The target is the ECF RNA polymerase sigma factor SigW from Eubacteriales.

Target sequence: MQHQEDVLIEKAKKGDVESFELLIGAYQKKAFNIAYRILGNLEDANDMTQEALVKVYRSIHNFKGNSSFSTWLYSIVNNVCIDFIRKNKKTKLLYIDGQQEEGAYTKELPDEMNTPECLFEKNEVKKMIHDAINQLNYEQRKIIVLRDIQGFSYQEIAEILDISVGTVKSRINRGRNHLKLLIGEGMKVTS

Starting minibinder sequence: QKLFGGKFSAEELKKFIEFQEGFRNTAAERYENGDPNVTKEDVEEYEQFIKKLKEALEEFEKLAQ

Predicted complex (target, then binder):
Amino acid sequence: MQHQEDVLIEKAKKGDVESFELLIGAYQKKAFNIAYRILGNLEDANDMTQEALVKVYRSIHNFKGNSSFSTWLYSIVNNVCIDFIRKNKKTKLLYIDGQQEEGAYTKELPDEMNTPECLFEKNEVKKMIHDAINQLNYEQRKIIVLRDIQGFSYQEIAEILDISVGTVKSRINRGRNHLKLLIGEGMKVTS
Amino acid sequence: QKLFGGKFSAEELKKFIEFQEGFRNTAAERYENGDPNVTKEDVEEYEQFIKKLKEALEEFEKLAQ
Repeated sequence: MQHQEDVLIEKAKKGDVESFELLIGAYQKKAFNIAYRILGNLEDANDMTQEALVKVYRSIHNFKGNSSFSTWLYSIVNNVCIDFIRKNKKTKLLYIDGQQEEGAYTKELPDEMNTPECLFEKNEVKKMIHDAINQLNYEQRKIIVLRDIQGFSYQEIAEILDISVGTVKSRINRGRNHLKLLIGEGMKVTS
Repeated sequence: QKLFGGKFSAEELKKFIEFQEGFRNTAAERYENGDPNVTKEDVEEYEQFIKKLKEALEEFEKLAQ
């Protein structure tokens, strides 16, 4: 597995489009999931995933192997998404300079609309969990989805969100405790 | 007061536990294979979460008797 990926990487560095497509095919869904978690909008996530994959293609010659390919790729996805947010927030901040109508703009948690887990694992057997996750605040929800729905490691989550591993661990612990309480409340019905 | 979720079935919780066990097993394999992105803590934290979920399931099943 790892050895075959290394072969695809070397061929992709030489411009072999077929090898690049095979290589990226293993990561395309995860890259989209990362973008969607960060941006909270399907159209933006799709656009930024496409931009990130183009950057991966143009930059793969620069991949030195100091980290795993997945870590390197996810950092590019993260950076593309963060740059997008910064550009859009910068524009919004300039507009809001005179007035602060807090809440209405951020009231909709855009990372909530349609999670990738709902797109490919959506079924009735996950409805309880989806409902419980939606009751978490957006900070807890974001990290719980990355960990408990998408299966990223603490180190991967830390890199995606640009926070310390210690912060990842504490936020996951809090989110899981809250989620457990919500699940337990939903299951306290006595016959 | 979230009684509206009281229609959650033990079957849904069982499926979620199985889902988490899959992630735990994947993390364990990555750790055993030396993946630098996965630590023993990653595996242990899934195990603790699974334990909490199983305790919730046991409580539900006792009430359903």

All structures and effects described here come from comparing computed models of the complex, and none has been measured.

## Trial 1: Lys2 and Phe16

The starting binder is the first incumbent, meaning the best design so far. It receives phenylalanine in place of Lys2, a loop residue against target Gln135, and leucine in place of Phe16, which meets target Ile129 from helix 1. The pair is predicted to be harmful and is dropped. The variant cannot be placed reliably on the target, and neither mutation can be blamed alone.

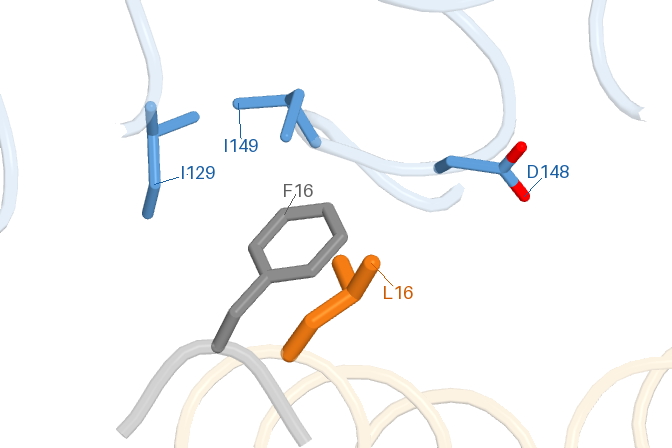
Leucine in place of Phe16 near target Ile129, Asp148 and Ile149, with the old side chain gray, the new one orange and target residues blue. Each close-up shows one of several predicted models, with close polar atoms joined by dashes; the text counts only contacts that most of the models share.

## Trial 2: Phe16 and Phe23

Leucine in place of Phe16 now accompanies tyrosine in place of Phe23, whose helix 1 ring covers target Asp148, Ile149, Gln150 and Gly151. This combination is predicted to be very harmful and is discarded. No dependable complex emerges to show whether the added hydroxyl, the smaller leucine or both are responsible.

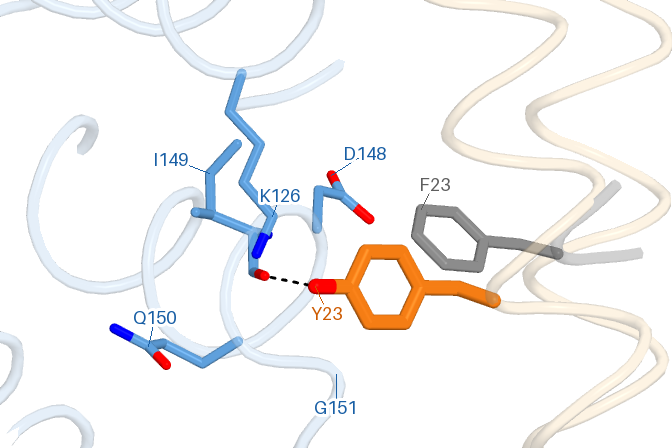
Tyrosine in place of Phe23, beside target Asp148 to Gly151.

## Trial 3: Glu41

Proline in place of Glu41 removes a helix 2 salt bridge to target Lys169. The mutation is predicted to be harmful, so the incumbent stays. The binding arrangement is uncertain, but proline has no charge and no backbone amide hydrogen, and may disturb both the contact and the helix.

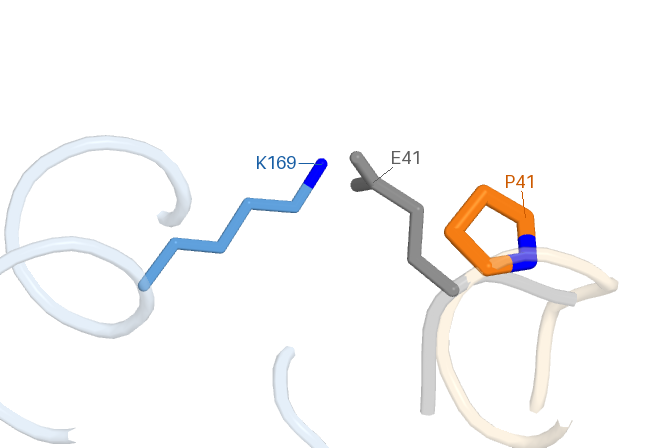
Proline in place of Glu41, with target Lys169.

## Trial 4: Phe8

Tyrosine in place of Phe8 alters a loop residue resting on target Met128, Gly186 and Met187. It is predicted to be very helpful and enters the incumbent. The ring keeps those neighbors, adds target Ile183 and hydrogen bonds to target Asp131, while the backbones of binder Lys7 and Tyr8 bond to that of Gly186. The hydroxyl probably helps seat the loop.

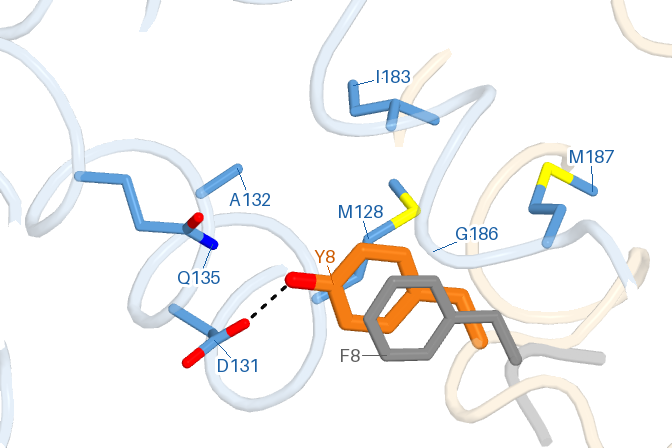
Tyrosine in place of Phe8, among target Met128, Asp131, Ile183 and Gly186.

## Trial 5: Leu13 and Phe23

Helix 1 takes aspartate in place of Leu13, which touches target Met187, and isoleucine in place of Phe23, over target Asp148 to Gly151. Together they are predicted to be harmful, and neither is kept. Asp13 finds no stable partner, Ile23 reaches only Asp148 and Ile149, and the binder shifts, losing its backbone bonds to target Gly186. Reduced nonpolar contact at either site could be the cause.

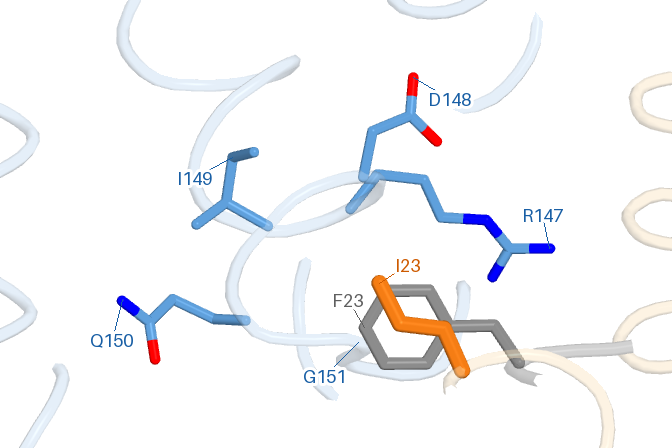
Isoleucine in place of Phe23, beside target Arg147 to Gly151.

## Trial 6: Ala56

Leucine in place of Ala56 enlarges a helix 2 residue that only grazes target Lys180. Predicted to be very helpful, it is carried forward. Leu56 lies against target Lys180, Ile183 and Gly184, and binder Lys52 also settles against Lys180. The larger nonpolar side chain likely fills space that alanine leaves empty.

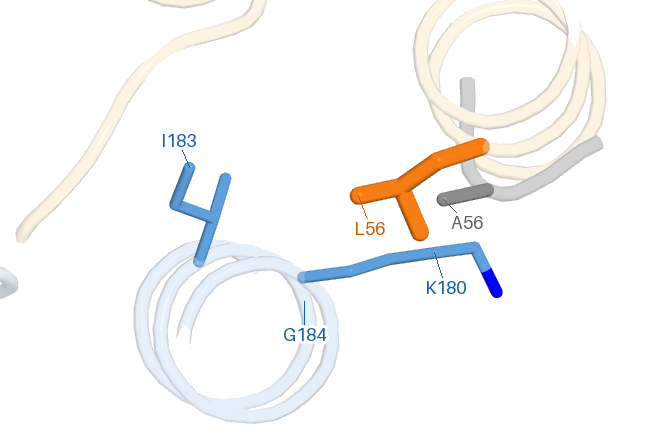
Leucine in place of Ala56, with target Lys180, Ile183 and Gly184.

## Trial 7: Tyr8

Tryptophan in place of Tyr8 exchanges the residue that bonds to target Asp131, Ala132 and Gly186 and touches Met128, Ile183 and Met187. The exchange is predicted to be harmful, and tyrosine remains. Trp8 makes no lasting contact, and binder Lys7 loses its links to Asp131 and Gly186. The indole may be too bulky to sit as tyrosine does.

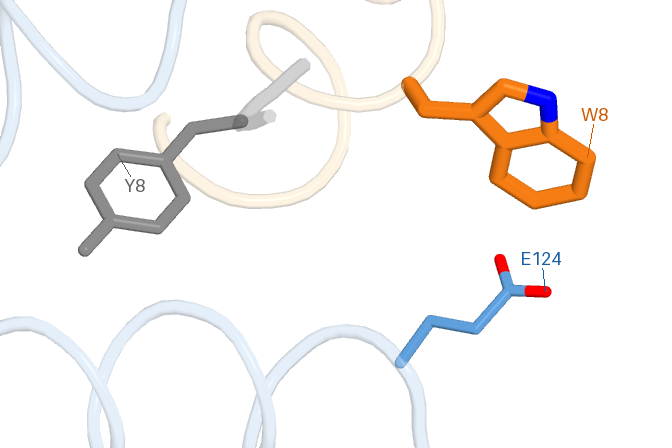
Tryptophan in place of Tyr8 near target Glu124, with the old binder overlaid on the new pose.

## Trial 8: Lys15

Arginine in place of Lys15, a helix 1 neighbor of target Val125, is predicted to be harmless but no improvement, so the incumbent stands. Arg15 forms a salt bridge with target Glu124 as binder Glu12 loses contact with that residue, suggesting an even trade.

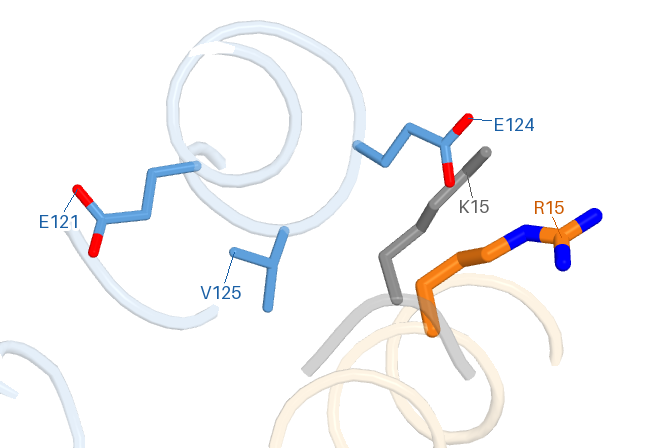
Arginine in place of Lys15, with target Glu121, Glu124 and Val125.

## Trial 9: Glu12

Leucine in place of Glu12 removes a helix 1 carboxylate lying against target Met128 and the like-charged Glu124. It is predicted to be harmful and is rejected. Leu12 touches the same residues without the apparent repulsion, so the contacts do not explain the result.

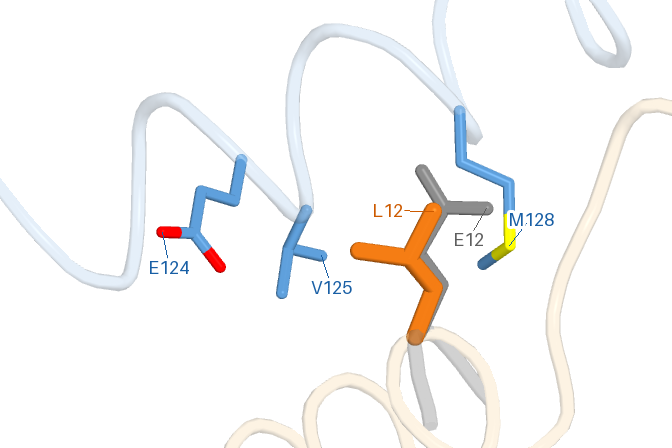
Leucine in place of Glu12, with target Glu124, Val125 and Met128.

## Trial 10: Phe23 and Glu41

This trial combines leucine in place of Phe23, over target Asp148 to Gly151, with tyrosine in place of Glu41, the partner of target Lys169. The pair is predicted to be neutral and is not adopted. Leu23 retains Asp148 and Gly151, while Tyr41 leans on target Tyr154 and Lys169. Packing may substitute for the salt bridge, although the mutations could also offset each other.

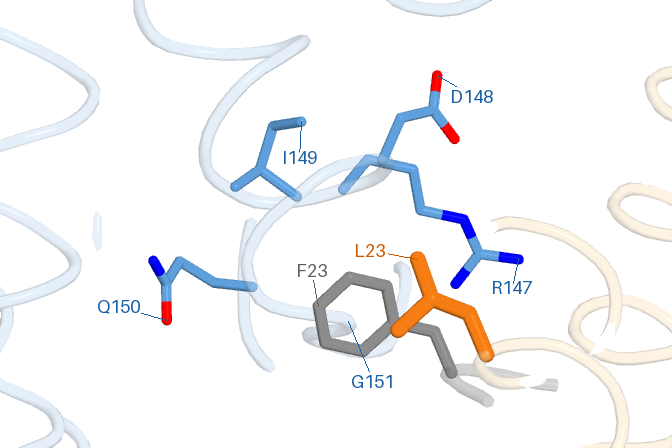
Leucine in place of Phe23, beside target Arg147 to Gly151.

## Trial 11: Glu45 and Phe60

Helix 2 receives aspartate in place of Glu45, which touches target Tyr154 and bonds through its backbone to target Arg176, and serine in place of Phe60, beside target Met187. The variant is predicted to be helpful and becomes the incumbent. Asp45 forms salt bridges with target Arg147 and Arg176 and a hydrogen bond with Tyr154, while Ser60 still touches Met187. The shorter acid plausibly fits this basic patch better, but its contribution is not isolated.

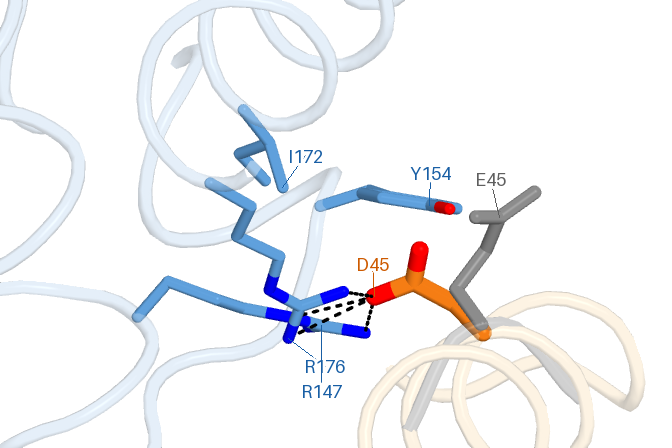
Aspartate in place of Glu45 among target Arg147, Tyr154 and Arg176, with the old binder overlaid on the new pose.

## Trial 12: Tyr8

Tryptophan in place of Tyr8 returns in the updated incumbent, where tyrosine contacts target Met128, Asp131, Ile183 and Gly186. Again it is predicted to be harmful and is set aside. Trp8 now reaches target Met128, Ile129, Ile183 and Met187, but the loop's bonds to Asp131 and Gly186 vanish. Accommodating the larger ring apparently displaces the loop.

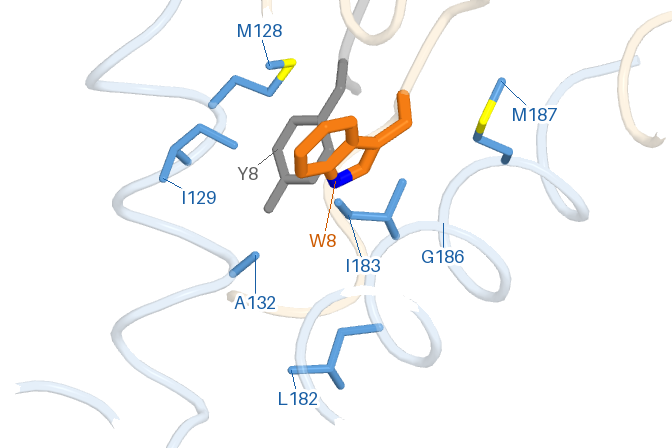
Tryptophan in place of Tyr8, among target Met128, Ile129, Ile183 and Met187.

## Trial 13: Glu41

Valine in place of Glu41 shortens a side chain that touches target Tyr154 and pairs with target Lys169. The effect is predicted to be harmful, and glutamate stays. Val41 keeps only Tyr154. Reaching Lys169, as glutamate and tyrosine both do, may matter, and valine, like proline, is poorly suited to helices.

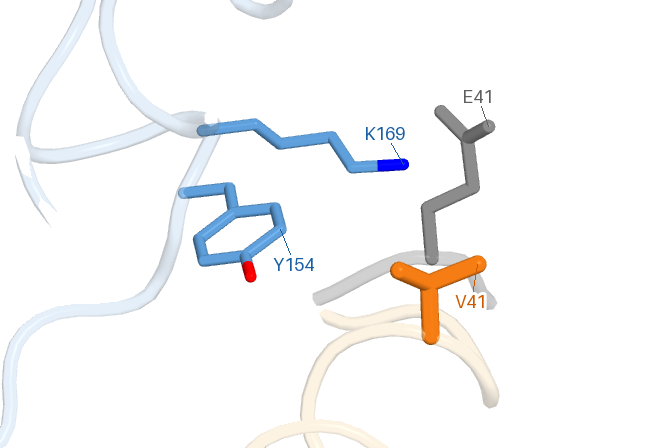
Valine in place of Glu41, with target Tyr154 and Lys169.

## Trial 14: Gly6 and Asp42

Tryptophan in place of Gly6, a loop residue brushing target Gly186 and Lys188, comes with tryptophan in place of Asp42. That helix 2 aspartate forms a salt bridge with target Arg147 and bonds to the backbone of target Tyr154. The mutations are predicted to be very harmful and are dropped. No reliable complex results, and either lost loop flexibility or a disrupted polar network could be responsible.

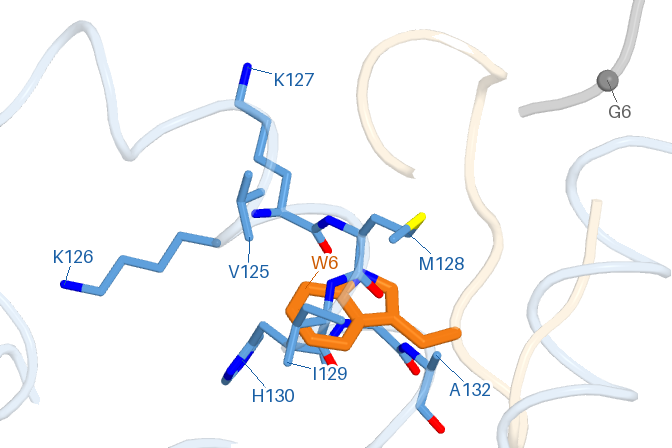
Tryptophan in place of Gly6 near target Val125 to Ala132, with the variant overlaid on the earlier pose.

## Trial 15: Tyr8 and Asn37

Histidine in place of Tyr8, the partner of target Asp131 and Gly186, joins histidine in place of Asn37, a loop residue contacting target Ser153 and Glu156. The pair is predicted to be harmless, without displacing the incumbent. His37 preserves its contacts, whereas His8 and Lys7 lose theirs. New interactions may compensate: binder Ser9 meets target Met128, and binder Glu12 bonds to the backbone of Met128 and Ile129.

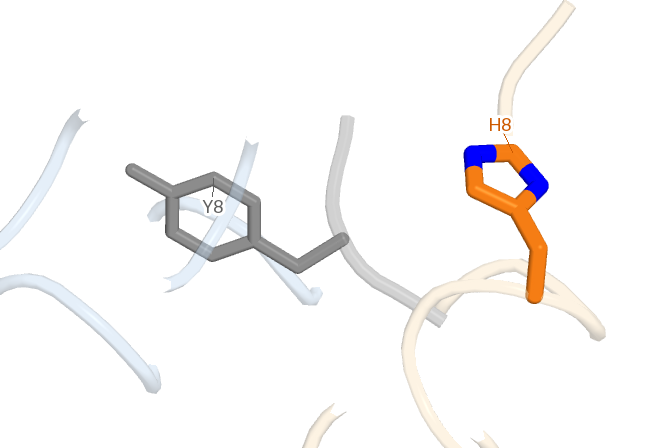
Histidine in place of Tyr8, with the old binder overlaid on the new pose and no target residue near enough to draw.

## Trial 16: Phe23

Glutamine in place of Phe23 puts an amide where the ring covers target Asp148 to Gly151. It is predicted to be harmful, so phenylalanine is retained. Gln23 bonds to the backbone of Asp148 and Ile149, but binder Phe16 and Gln20 each lose some packing. These hydrogen bonds seem a poor replacement for nonpolar coverage.

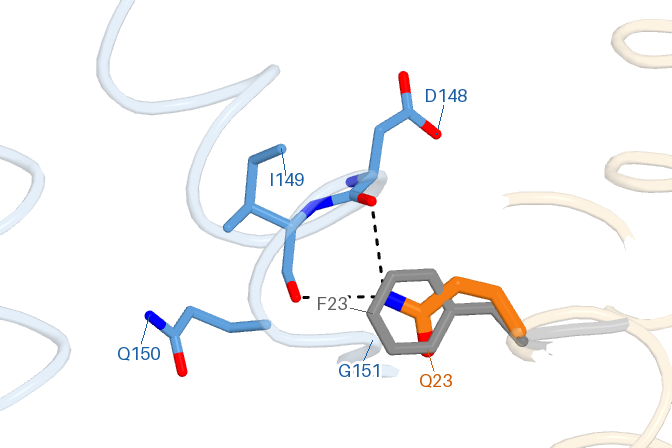
Glutamine in place of Phe23 beside target Asp148 to Gly151, with the old binder overlaid on the new pose.

## Trial 17: Ala10

Methionine in place of Ala10 extends a helix 1 residue that scarcely reaches target Met187. The mutation is predicted to be neutral and is not kept. Met10 does rest on Met187, but the contact may be too peripheral to matter.

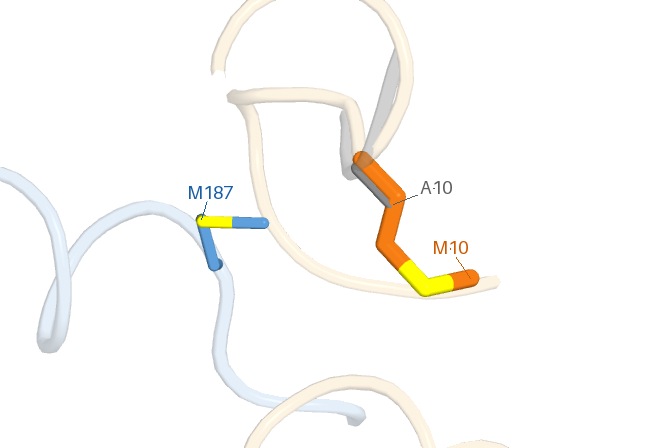
Methionine in place of Ala10 near target Met187, with the old binder overlaid on the new pose.

## Trial 18: Gln20 and Tyr46

Methionine in place of Gln20 on helix 1 and phenylalanine in place of Tyr46 on helix 2 remove groups that bond to the target backbone at Asp148 and Arg147, respectively. The pair is predicted to be very harmful, leaving the incumbent unchanged. The variant has no trustworthy placement, perhaps because one or both bonds help position the helices.

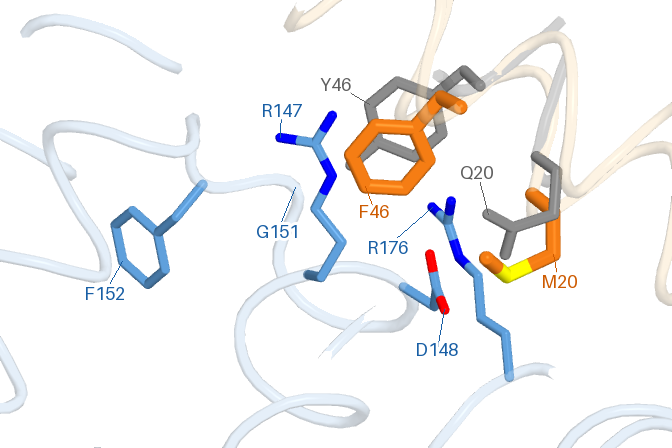
Methionine in place of Gln20 and phenylalanine in place of Tyr46 near target Arg147 and Asp148, with the variant overlaid on the earlier pose.

## Final design

The best design carries tyrosine in place of Phe8, aspartate in place of Glu45, leucine in place of Ala56 and serine in place of Phe60. Relative to the start, these mutations together are predicted to be very helpful, and the interface is modelled with confidence.

Final sequence: QKLFGGKYSAEELKKFIEFQEGFRNTAAERYENGDPNVTKEDVEDYEQFIKKLKELLEESEKLAQ

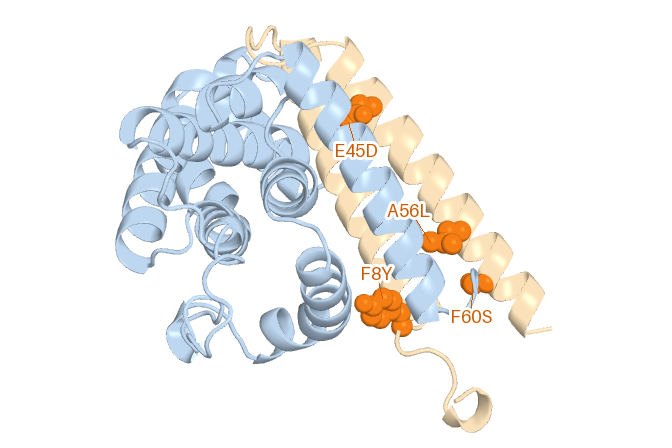
The final complex, with the target pale blue, the binder pale orange and side chains that differ from the start as orange spheres.

The predictions favor tyrosine at binder position 8, bonding to target Asp131 and Gly186, and leucine at 56 against target Ile183 and Gly184. They prefer a nonpolar side chain, such as phenylalanine, at 23 over target Asp148 to Gly151. Around target Arg147 and Arg176, the favored design presents aspartates at 42 and 45, though neither is tested alone. Position 41 appears to need a side chain that reaches target Lys169, and position 12 fares better with glutamate than leucine. Binder Phe16, Gln20 and Tyr46 are prudent to keep, on the evidence of paired mutations only.

The predictions disfavor tryptophan at 8, glutamine at 23, and proline or valine at 41, and the new contacts made from positions 10 and 15 bring no expected benefit.